# Designing a minibinder against a Sulfobacillus protein

The target was a metallo-beta-lactamase domain-containing protein from Sulfobacillus, possibly a single domain of it.

Target sequence: MEPIIAVASPGHTPGHLAYQGPGFLLVGDAMTTRNGQIHALPRILAWDAAKAQDTAADIQSHWHGWLLPAHGEPLFVA

Starting binder: QNYTFSFKDPLIVNMIFNAIIRAFGKSPKAFKKFFKKNKKVVVALIDNLDDSAVKDAAKDFSKAKTDKDYEKAFKKYLKAEDKHSDKFAKFLQ

Folding the sequences together gives this model.
Amino acid sequence: MEPIIAVASPGHTPGHLAYQGPGFLLVGDAMTTRNGQIHALPRILAWDAAKAQDTAADIQSHWHGWLLPAHGEPLFVA
Amino acid sequence: QNYTFSFKDPLIVNMIFNAIIRAFGKSPKAFKKFFKKNKKVVVALIDNLDDSAVKDAAKDFSKAKTDKDYEKAFKKYLKAEDKHSDKFAKFLQ
């Protein structure tokens, strides 16, 4: 079974980590979800809003499977 | 930059499983879908939980068939976890 990988995801904090496992990505505060849509972390909650936007865009460009945020509903990304 | 964890590391396993359950906390139906498609990884996480009460509660997910079974399993797990783990939240900042 593939391991759990801590992936750097700066934006909310400089040391924020996402956790990738088989079929899931725990994104924590790297992004939020609402009504089946992914949203970047609000600027007011970000240590660095530009990095938060870059992190969210990067994850969306390549992740497929369950996306599990700290805020919002779980979302399956085909 | 990337750091890998074994499924045999109980600290990371507890934190990861708790984060998964909390992500699905208002959507037991969504967790049912996730579990059925990812049974191998979820069972591996459950098997490596170290606290007996939390682990016993989490094993009810493997027995669950109906939406109500999943709802009951969520309640039981969260109750057991609340007794044992404000400490584990700090790993998922």

All structures and binding changes described here came from computation, not experiment.

## 1. p.Gln1Met/p.Phe34Asp

In the starting binder, the first baseline, Gln1 grazed target Ala6 and Ala8, while Phe34 in helix 2 lay against target Phe24 and Trp66. Mutating both was predicted to be very harmful, and the baseline stood. The variant could not be placed reliably on the target. Putting a charge against two aromatic rings was a plausible cause, although neither mutation was tested alone.

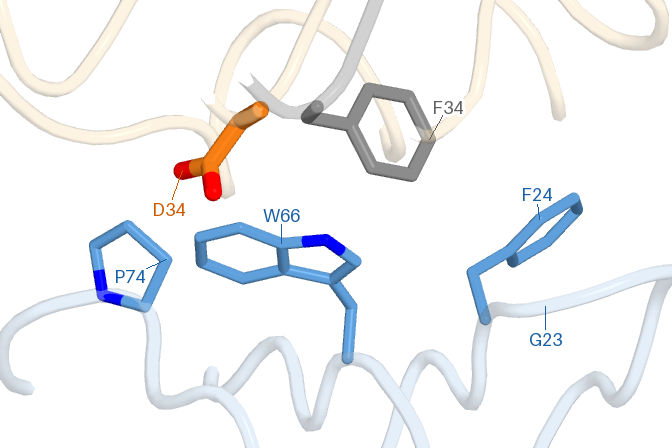
The binder's p.Phe34Asp overlaid on the earlier pose near target Phe24 and Trp66, with the old side chain gray, the new one orange and target residues blue. Here and below, any dashes link polar atoms that lie close in one sampled model; the text goes by what most predictions agree on, which may be fewer bonds.

## 2. p.Lys40Ala/p.Val41Ile

In binder helix 3, Lys40 brushed target Met1, and Val41 contacted target Met1 and Pro22. This pair was predicted to be harmful and was dropped. Ala40 remained marginal, while Ile41 additionally reached target Ile4 and Phe24. Binder Ile16 lost target Phe24, so the larger side chain may have competed with an existing contact.

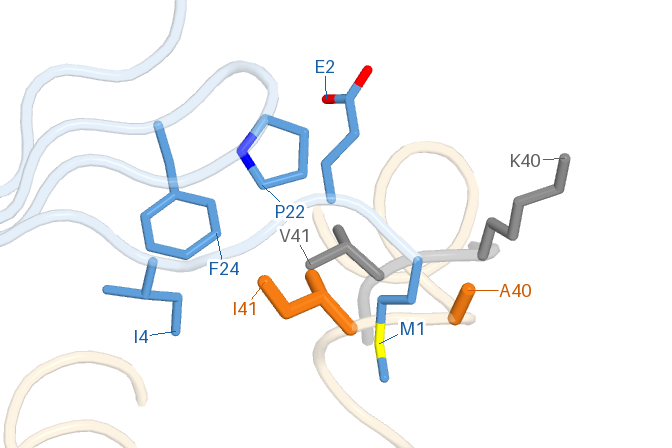
The binder's p.Val41Ile and p.Lys40Ala near target Met1, Ile4, Pro22 and Phe24.

## 3. p.Phe5Ala

Phe5, in the binder's strand, formed a backbone hydrogen bond with target Ile4 and rested against target Ile4 and Ala6. Trimming it was predicted to be harmful, leaving the baseline unchanged. Ala5 kept the hydrogen bond but lost target Ala6, and several helix contacts shifted. The ring probably filled space that helped seat both strand and helices.

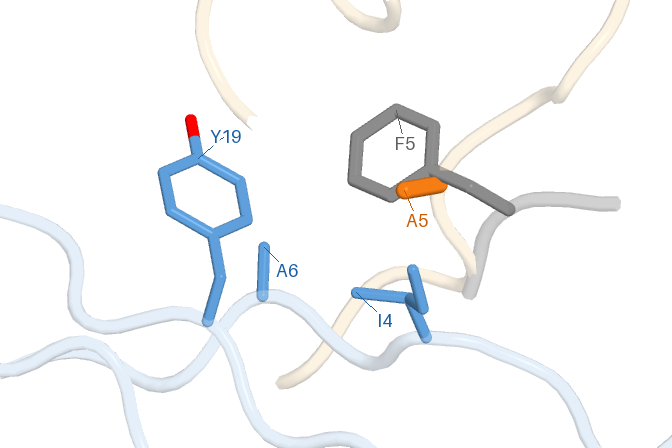
The binder's p.Phe5Ala near target Ile4, Ala6 and Tyr19.

## 4. p.Lys40Tyr

Binder Lys40 in helix 3 had only a glancing contact with target Met1. Tyrosine here was predicted to be harmful and was not kept. It made fuller contact with target Met1, so the contacts did not explain the result.

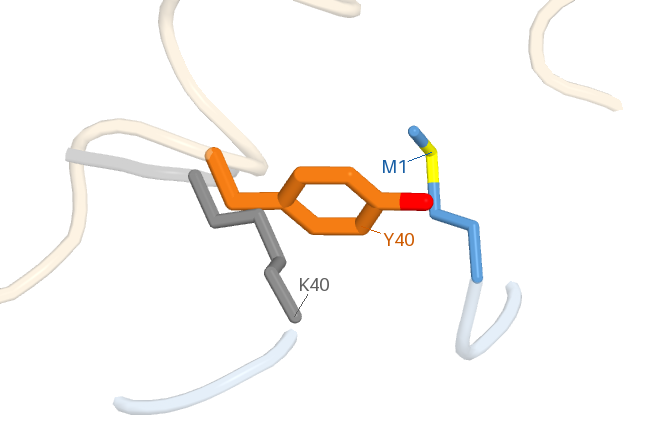
The binder's p.Lys40Tyr beside target Met1.

## 5. p.Asn2Tyr/p.Thr4Tyr

Binder Asn2, just before the strand, touched target Ile5, and Thr4, within it, touched target Pro3. The two tyrosines were predicted to be very harmful and were discarded. Tyr2 added target Val7 and Tyr4 added target Ile5, but binder Phe5 lost its backbone hydrogen bond to target Ile4. The added bulk may have disturbed the pairing of the two strands.

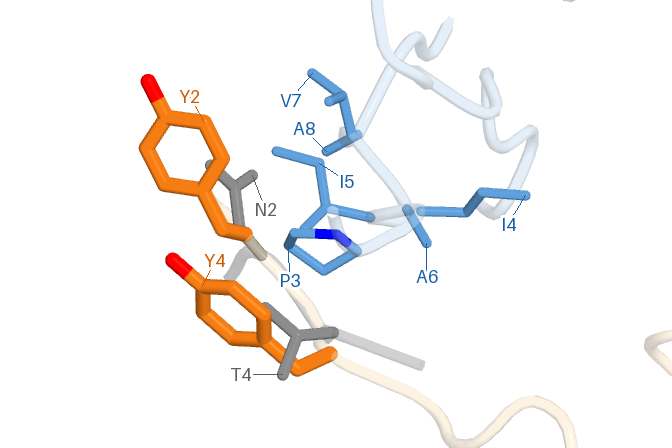
The binder's p.Asn2Tyr and p.Thr4Tyr along target Pro3 to Ala8.

## 6. p.Ala23Phe/p.Ala30Phe

Binder Ala23 in helix 1 sat against target Leu68, and Ala30 in helix 2 skimmed target Trp66. Enlarging both was predicted to be very harmful, so the baseline held. No dependable binding pose emerged, perhaps because one or both rings lacked room.

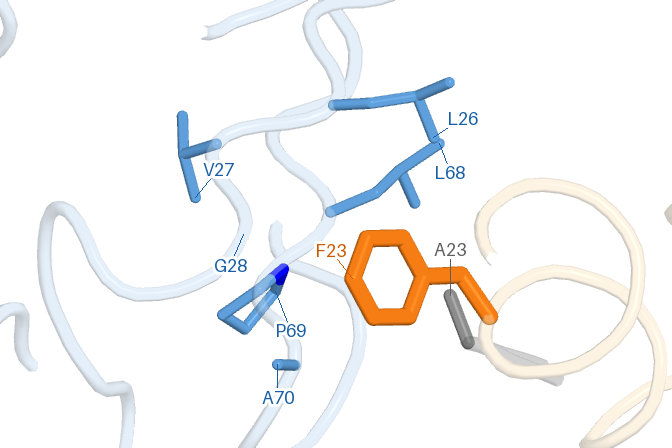
The binder's p.Ala23Phe near target Leu26, Leu68, Pro69 and Ala70.

## 7. p.Phe7His

Phe7, in the binder loop after the strand, nestled among target Met1, Pro3, Ile4 and Pro22. The mutation was predicted to be harmful and was set aside. His7 retained only target Met1, and a new backbone hydrogen bond between binder Gln1 and target Ala8 did not compensate. A smaller, more polar ring probably suited this nonpolar hollow less well.

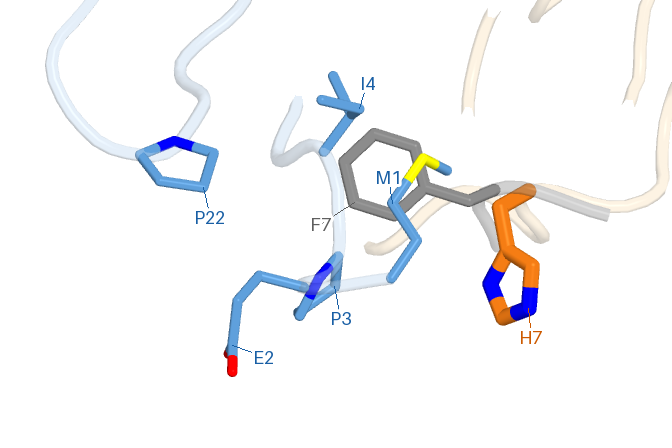
The binder's p.Phe7His near target Met1, Pro3, Ile4 and Pro22.

## 8. p.Phe5Trp/p.Ile20Leu

Binder Phe5 joined the strand to target Ile4 and Ala6, while Ile20 in helix 1 contacted target Phe24 and Leu26. Together the mutations were predicted to be very harmful, and neither was retained. Trp5 had no lasting target contact, Leu20 only grazed the surface, and binder Ile16 lost target Phe24 and Leu26. Tryptophan may have been too large, though the change in branching at position 20 could also have mattered.

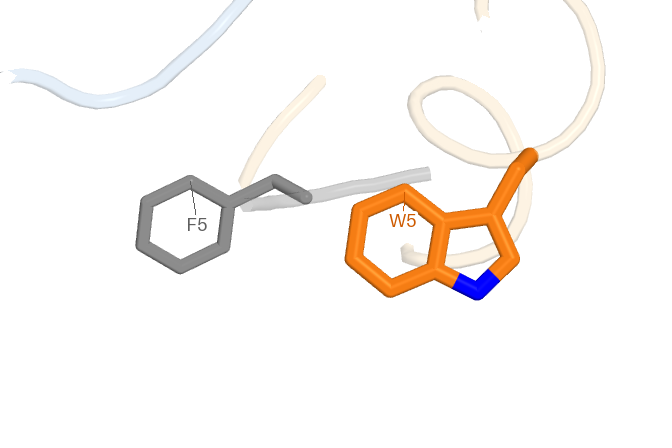
The binder's p.Phe5Trp, with the earlier binder overlaid on the new pose.

## 9. p.Ala19Val/p.Asn38Ser

Binder Ala19 in helix 1 touched target Leu26, and the loop residue Asn38 lightly met target Pro22, Gly23 and Trp66. This variant was predicted to be harmless but offered no gain, so the baseline stayed. Val19 kept target Leu26 while binder Ile20 lost it, suggesting that the helix merely redistributed its contacts. Ser38 remained peripheral.

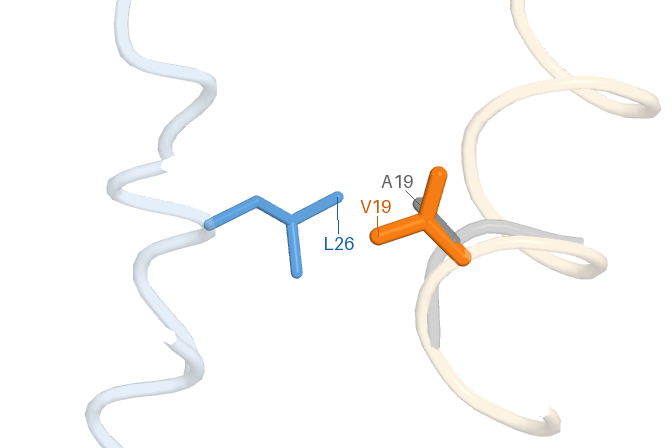
The binder's p.Ala19Val beside target Leu26.

## 10. p.Phe24Tyr

The binder's Phe24, in helix 1, lay among target Trp66, Leu68 and Pro74. Adding a hydroxyl was predicted to be very harmful, and phenylalanine stayed. The complex no longer had a trustworthy pose. The hydroxyl may have lacked either space or a hydrogen-bond partner in this nonpolar pocket.

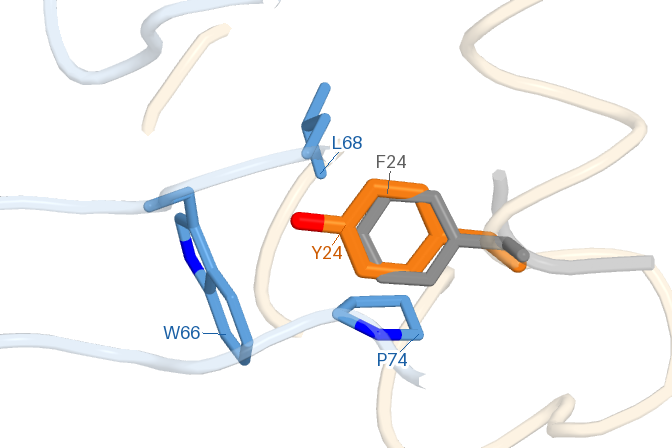
The binder's p.Phe24Tyr among target Trp66, Leu68 and Pro74.

## 11. p.Ile16Val

Binder Ile16 in helix 1 contacted target Ile4, Tyr19, Phe24 and Leu26. Removing one carbon was predicted to be helpful, and this variant became the baseline. Val16 gave up target Tyr19 but kept the other three partners. The shorter side chain may have let the helix settle more comfortably against the target's strands.

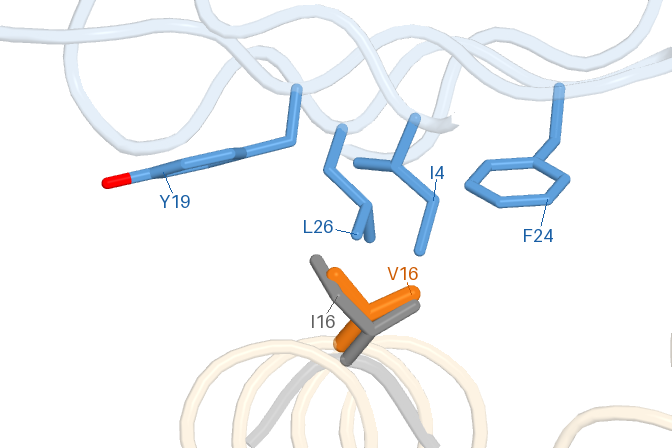
The binder's p.Ile16Val near target Ile4, Tyr19, Phe24 and Leu26.

## 12. p.Phe7Arg/p.Ala30Asn

The binder's loop residue Phe7 occupied the hollow of target Met1, Pro3, Ile4 and Pro22, and Ala30 in helix 2 just reached target Trp66. The pair was predicted to be very harmful and was rejected. Asn30 met target Trp66 more fully, but Arg7 held only target Met1, and binder Val16 lost target Ile4. The resemblance to His7 suggested that polarity at position 7 contributed.

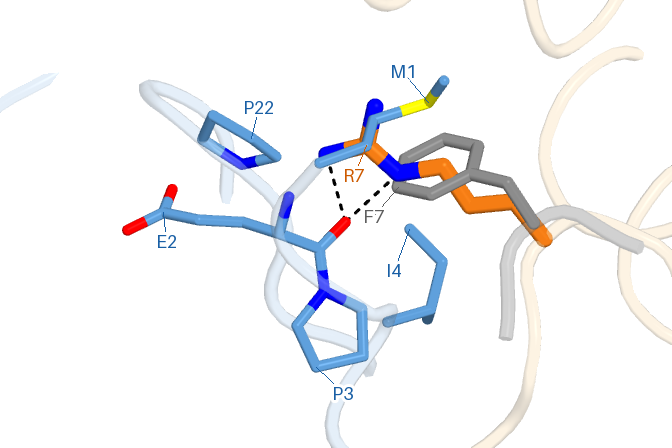
The binder's p.Phe7Arg near target Met1, Pro3, Ile4 and Pro22.

## 13. p.Ala23Gly

Binder Ala23 in helix 1 presented its methyl group to target Leu68. Removing it was predicted to be harmless, with no benefit, and the baseline was retained. Gly23 only brushed target Pro74, while binder Ala30 gained contact with target Trp66 and binder Ile20 lost target Leu26. The methyl apparently contributed little, or these shifts offset its loss.

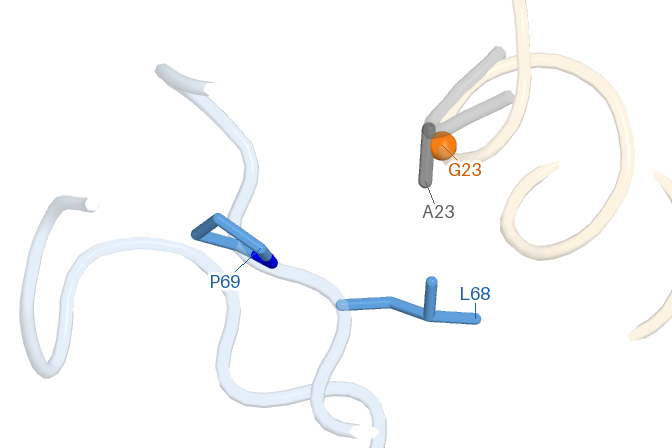
The binder's p.Ala23Gly near target Leu68 and Pro69.

## 14. p.Met15Asp/p.Ala23Trp

In binder helix 1, Met15 leaned on target Tyr19 and Ala23 on target Leu68. This combination was predicted to be very harmful and went no further. Its position on the target could not be resolved. Crowding by Trp23 would echo the Phe23 variant, but replacing a nonpolar contact with the charged Asp15 was another possible cause.

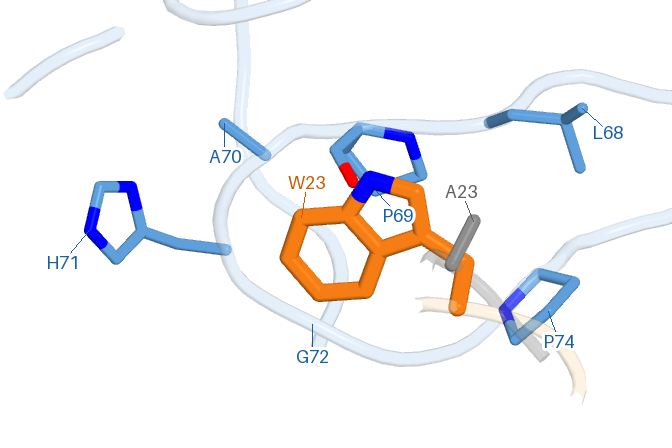
The binder's p.Ala23Trp near target Leu68 to Gly72 and Pro74.

## 15. p.Thr4Ser/p.Val16Ile

Thr4 in the binder's strand touched target Pro3, and Val16 in helix 1 touched target Ile4, Phe24 and Leu26. Changing both was predicted to be very harmful, so the baseline kept Thr4 and Val16. Ser4 made only faint contacts, Ile16 traded target Phe24 for Tyr19, and binder Phe7 lost target Pro3 and Pro22. Restoring isoleucine undid an earlier gain, and serine, which favors strands less than threonine does, may have added to the cost.

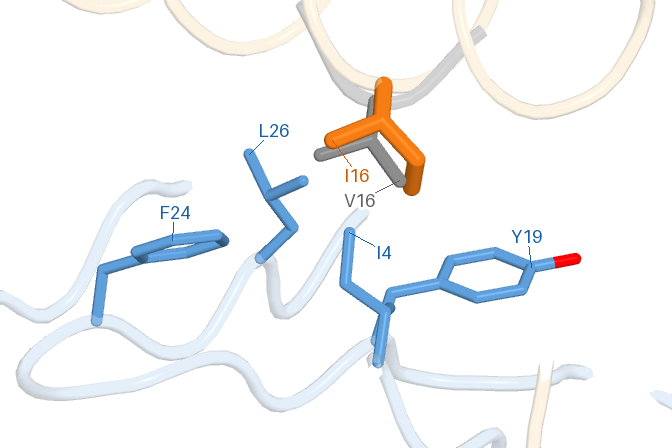
The binder's p.Val16Ile near target Ile4, Tyr19, Phe24 and Leu26.

## 16. p.Ile20Met/p.Phe34Tyr

Binder Ile20 in helix 1 contacted target Phe24, Leu26 and Leu68, while Phe34 in helix 2 lay against target Phe24 and Trp66. The pair was predicted to be helpful, and both mutations entered the baseline. Met20 kept only target Phe24. Tyr34 preserved both aromatic contacts, added target Gly23 and hydrogen-bonded to the backbone of target Pro22. Binder Lys26 also gained hydrogen bonds to the backbone of target Ala70 and Gly72. These bonds plausibly helped, although the two mutations' contributions could not be separated.

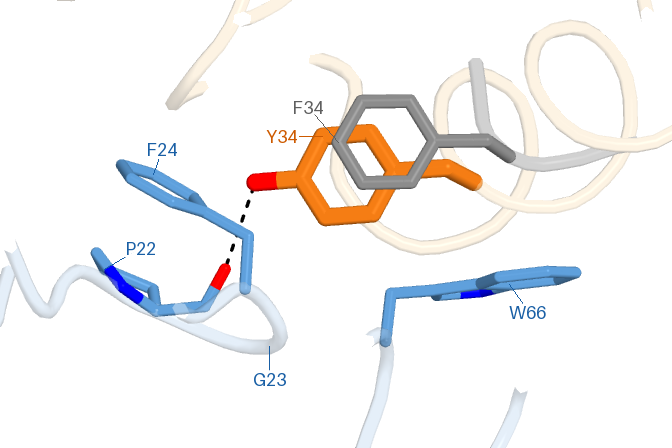
The binder's p.Phe34Tyr near target Pro22, Gly23, Phe24 and Trp66.

## 17. p.Tyr3Met/p.Ala23Val

Tyr3 in the binder's strand shared a backbone hydrogen bond with target Ala6, and Ala23 in helix 1 touched target Leu68. These mutations were predicted to be helpful and were both carried into the baseline. Met3 preserved the hydrogen bond, while Val23 reached target Leu68, Pro69 and Pro74. Valine may have filled spare room without crowding, but its effect was not isolated from that of Met3.

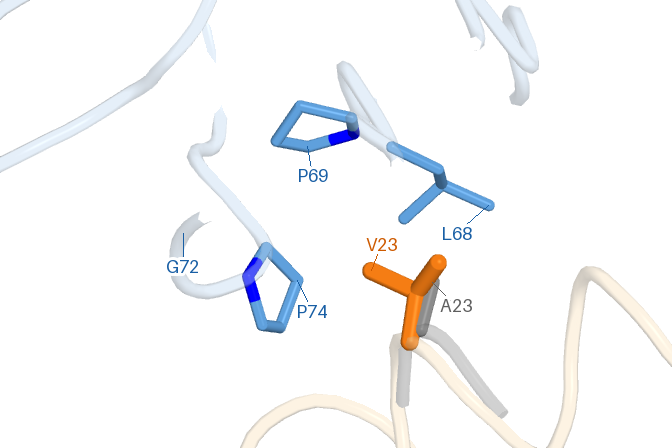
The binder's p.Ala23Val near target Leu68, Pro69, Gly72 and Pro74.

## 18. p.Phe7Met/p.Phe24Leu

The binder's loop residue Phe7 contacted target Met1, Pro3, Ile4 and Pro22, and its Phe24 in helix 1 contacted target Trp66, Leu68 and Pro74. Replacing both rings was predicted to be harmful, and the baseline remained. Met7 lost target Pro3, and Leu24 lost target Trp66. Both replacements were nonpolar, suggesting that size and shape also mattered in at least one site.

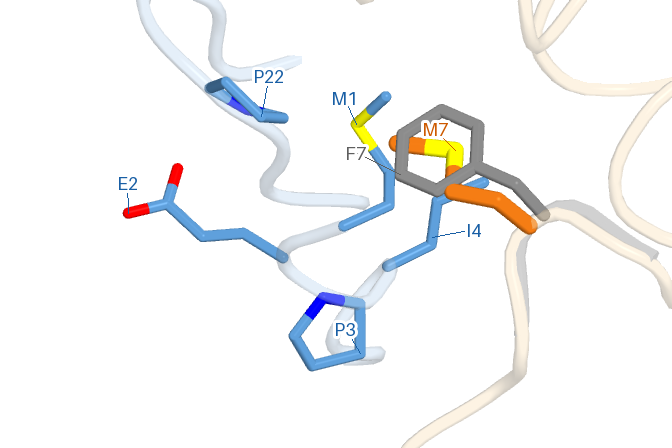
The binder's p.Phe7Met near target Met1, Pro3, Ile4 and Pro22.

## 19. p.Ser27Thr/p.Lys33Gln

The binder's loop residue Ser27 touched target Pro74, and Lys33 in helix 2 lay along target Trp66. The variant was predicted to be harmless but no improvement, and was not adopted. Both new residues kept the same partners, suggesting that the contact with target Trp66 did not need lysine's charge.

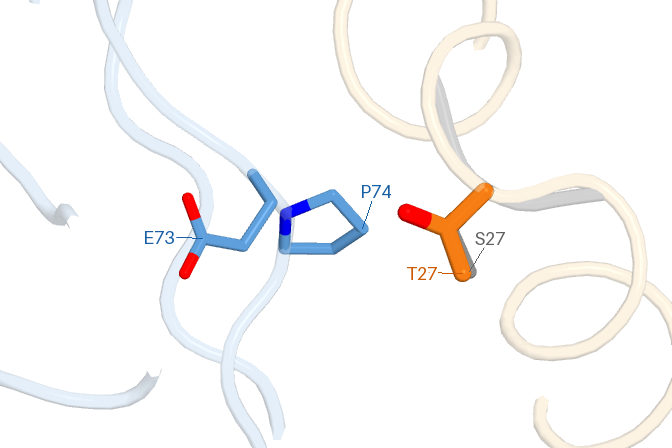
The binder's p.Ser27Thr near target Glu73 and Pro74.

## The resulting design and what the target favored

The best design was variant 17, carrying p.Tyr3Met/p.Ile16Val/p.Ile20Met/p.Ala23Val/p.Phe34Tyr. It was predicted to bind far better than the starting binder, with a confidently modelled interface.

Final binder: QNMTFSFKDPLIVNMVFNAMIRVFGKSPKAFKKYFKKNKKVVVALIDNLDDSAVKDAAKDFSKAKTDKDYEKAFKKYLKAEDKHSDKFAKFLQ

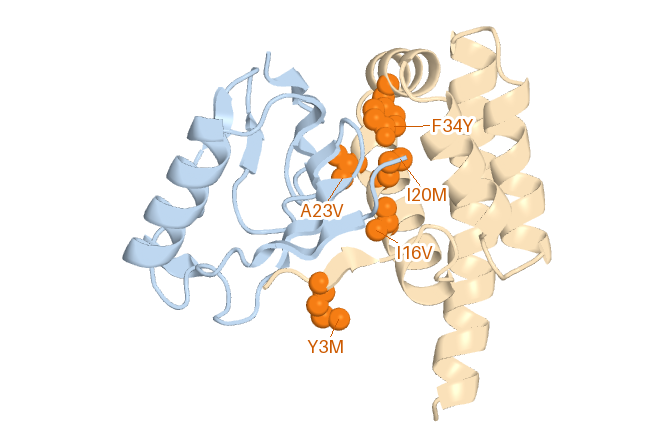
The final complex, with the target pale blue, the binder pale orange and side chains that differed from the start as orange spheres.

The predictions favored a binder that paired a strand with the target and covered the neighboring nonpolar surface with helices. Binder positions 3 and 5 supplied backbone hydrogen bonds to target Ala6 and Ile4, and phenylalanine was preferred to alanine at position 5. Binder Phe7 suited the hollow of target Met1, Pro3, Ile4 and Pro22, and binder Phe24 suited the pocket of target Trp66, Leu68 and Pro74.

Along binder helix 1, the predictions favored modest nonpolar side chains: valine over isoleucine at position 16, facing target Ile4, Phe24 and Leu26, and, as parts of paired changes, methionine at 20 and valine at 23. The best design also placed polar groups where the target's backbone could accept them, with binder Tyr34 reaching target Pro22 and binder Lys26 reaching target Ala70 and Gly72.

On single mutations, the predictions argued against histidine at binder position 7 and tyrosine at 24 or 40. Less certainly, from paired mutations, they argued against charge at 7, 15 or 34 and large rings at 2, 4, 23 or 30, as well as tryptophan at 5. Extra contacts alone did not ensure better predicted binding; the favored side chains fitted the available space and left the strand pairing intact.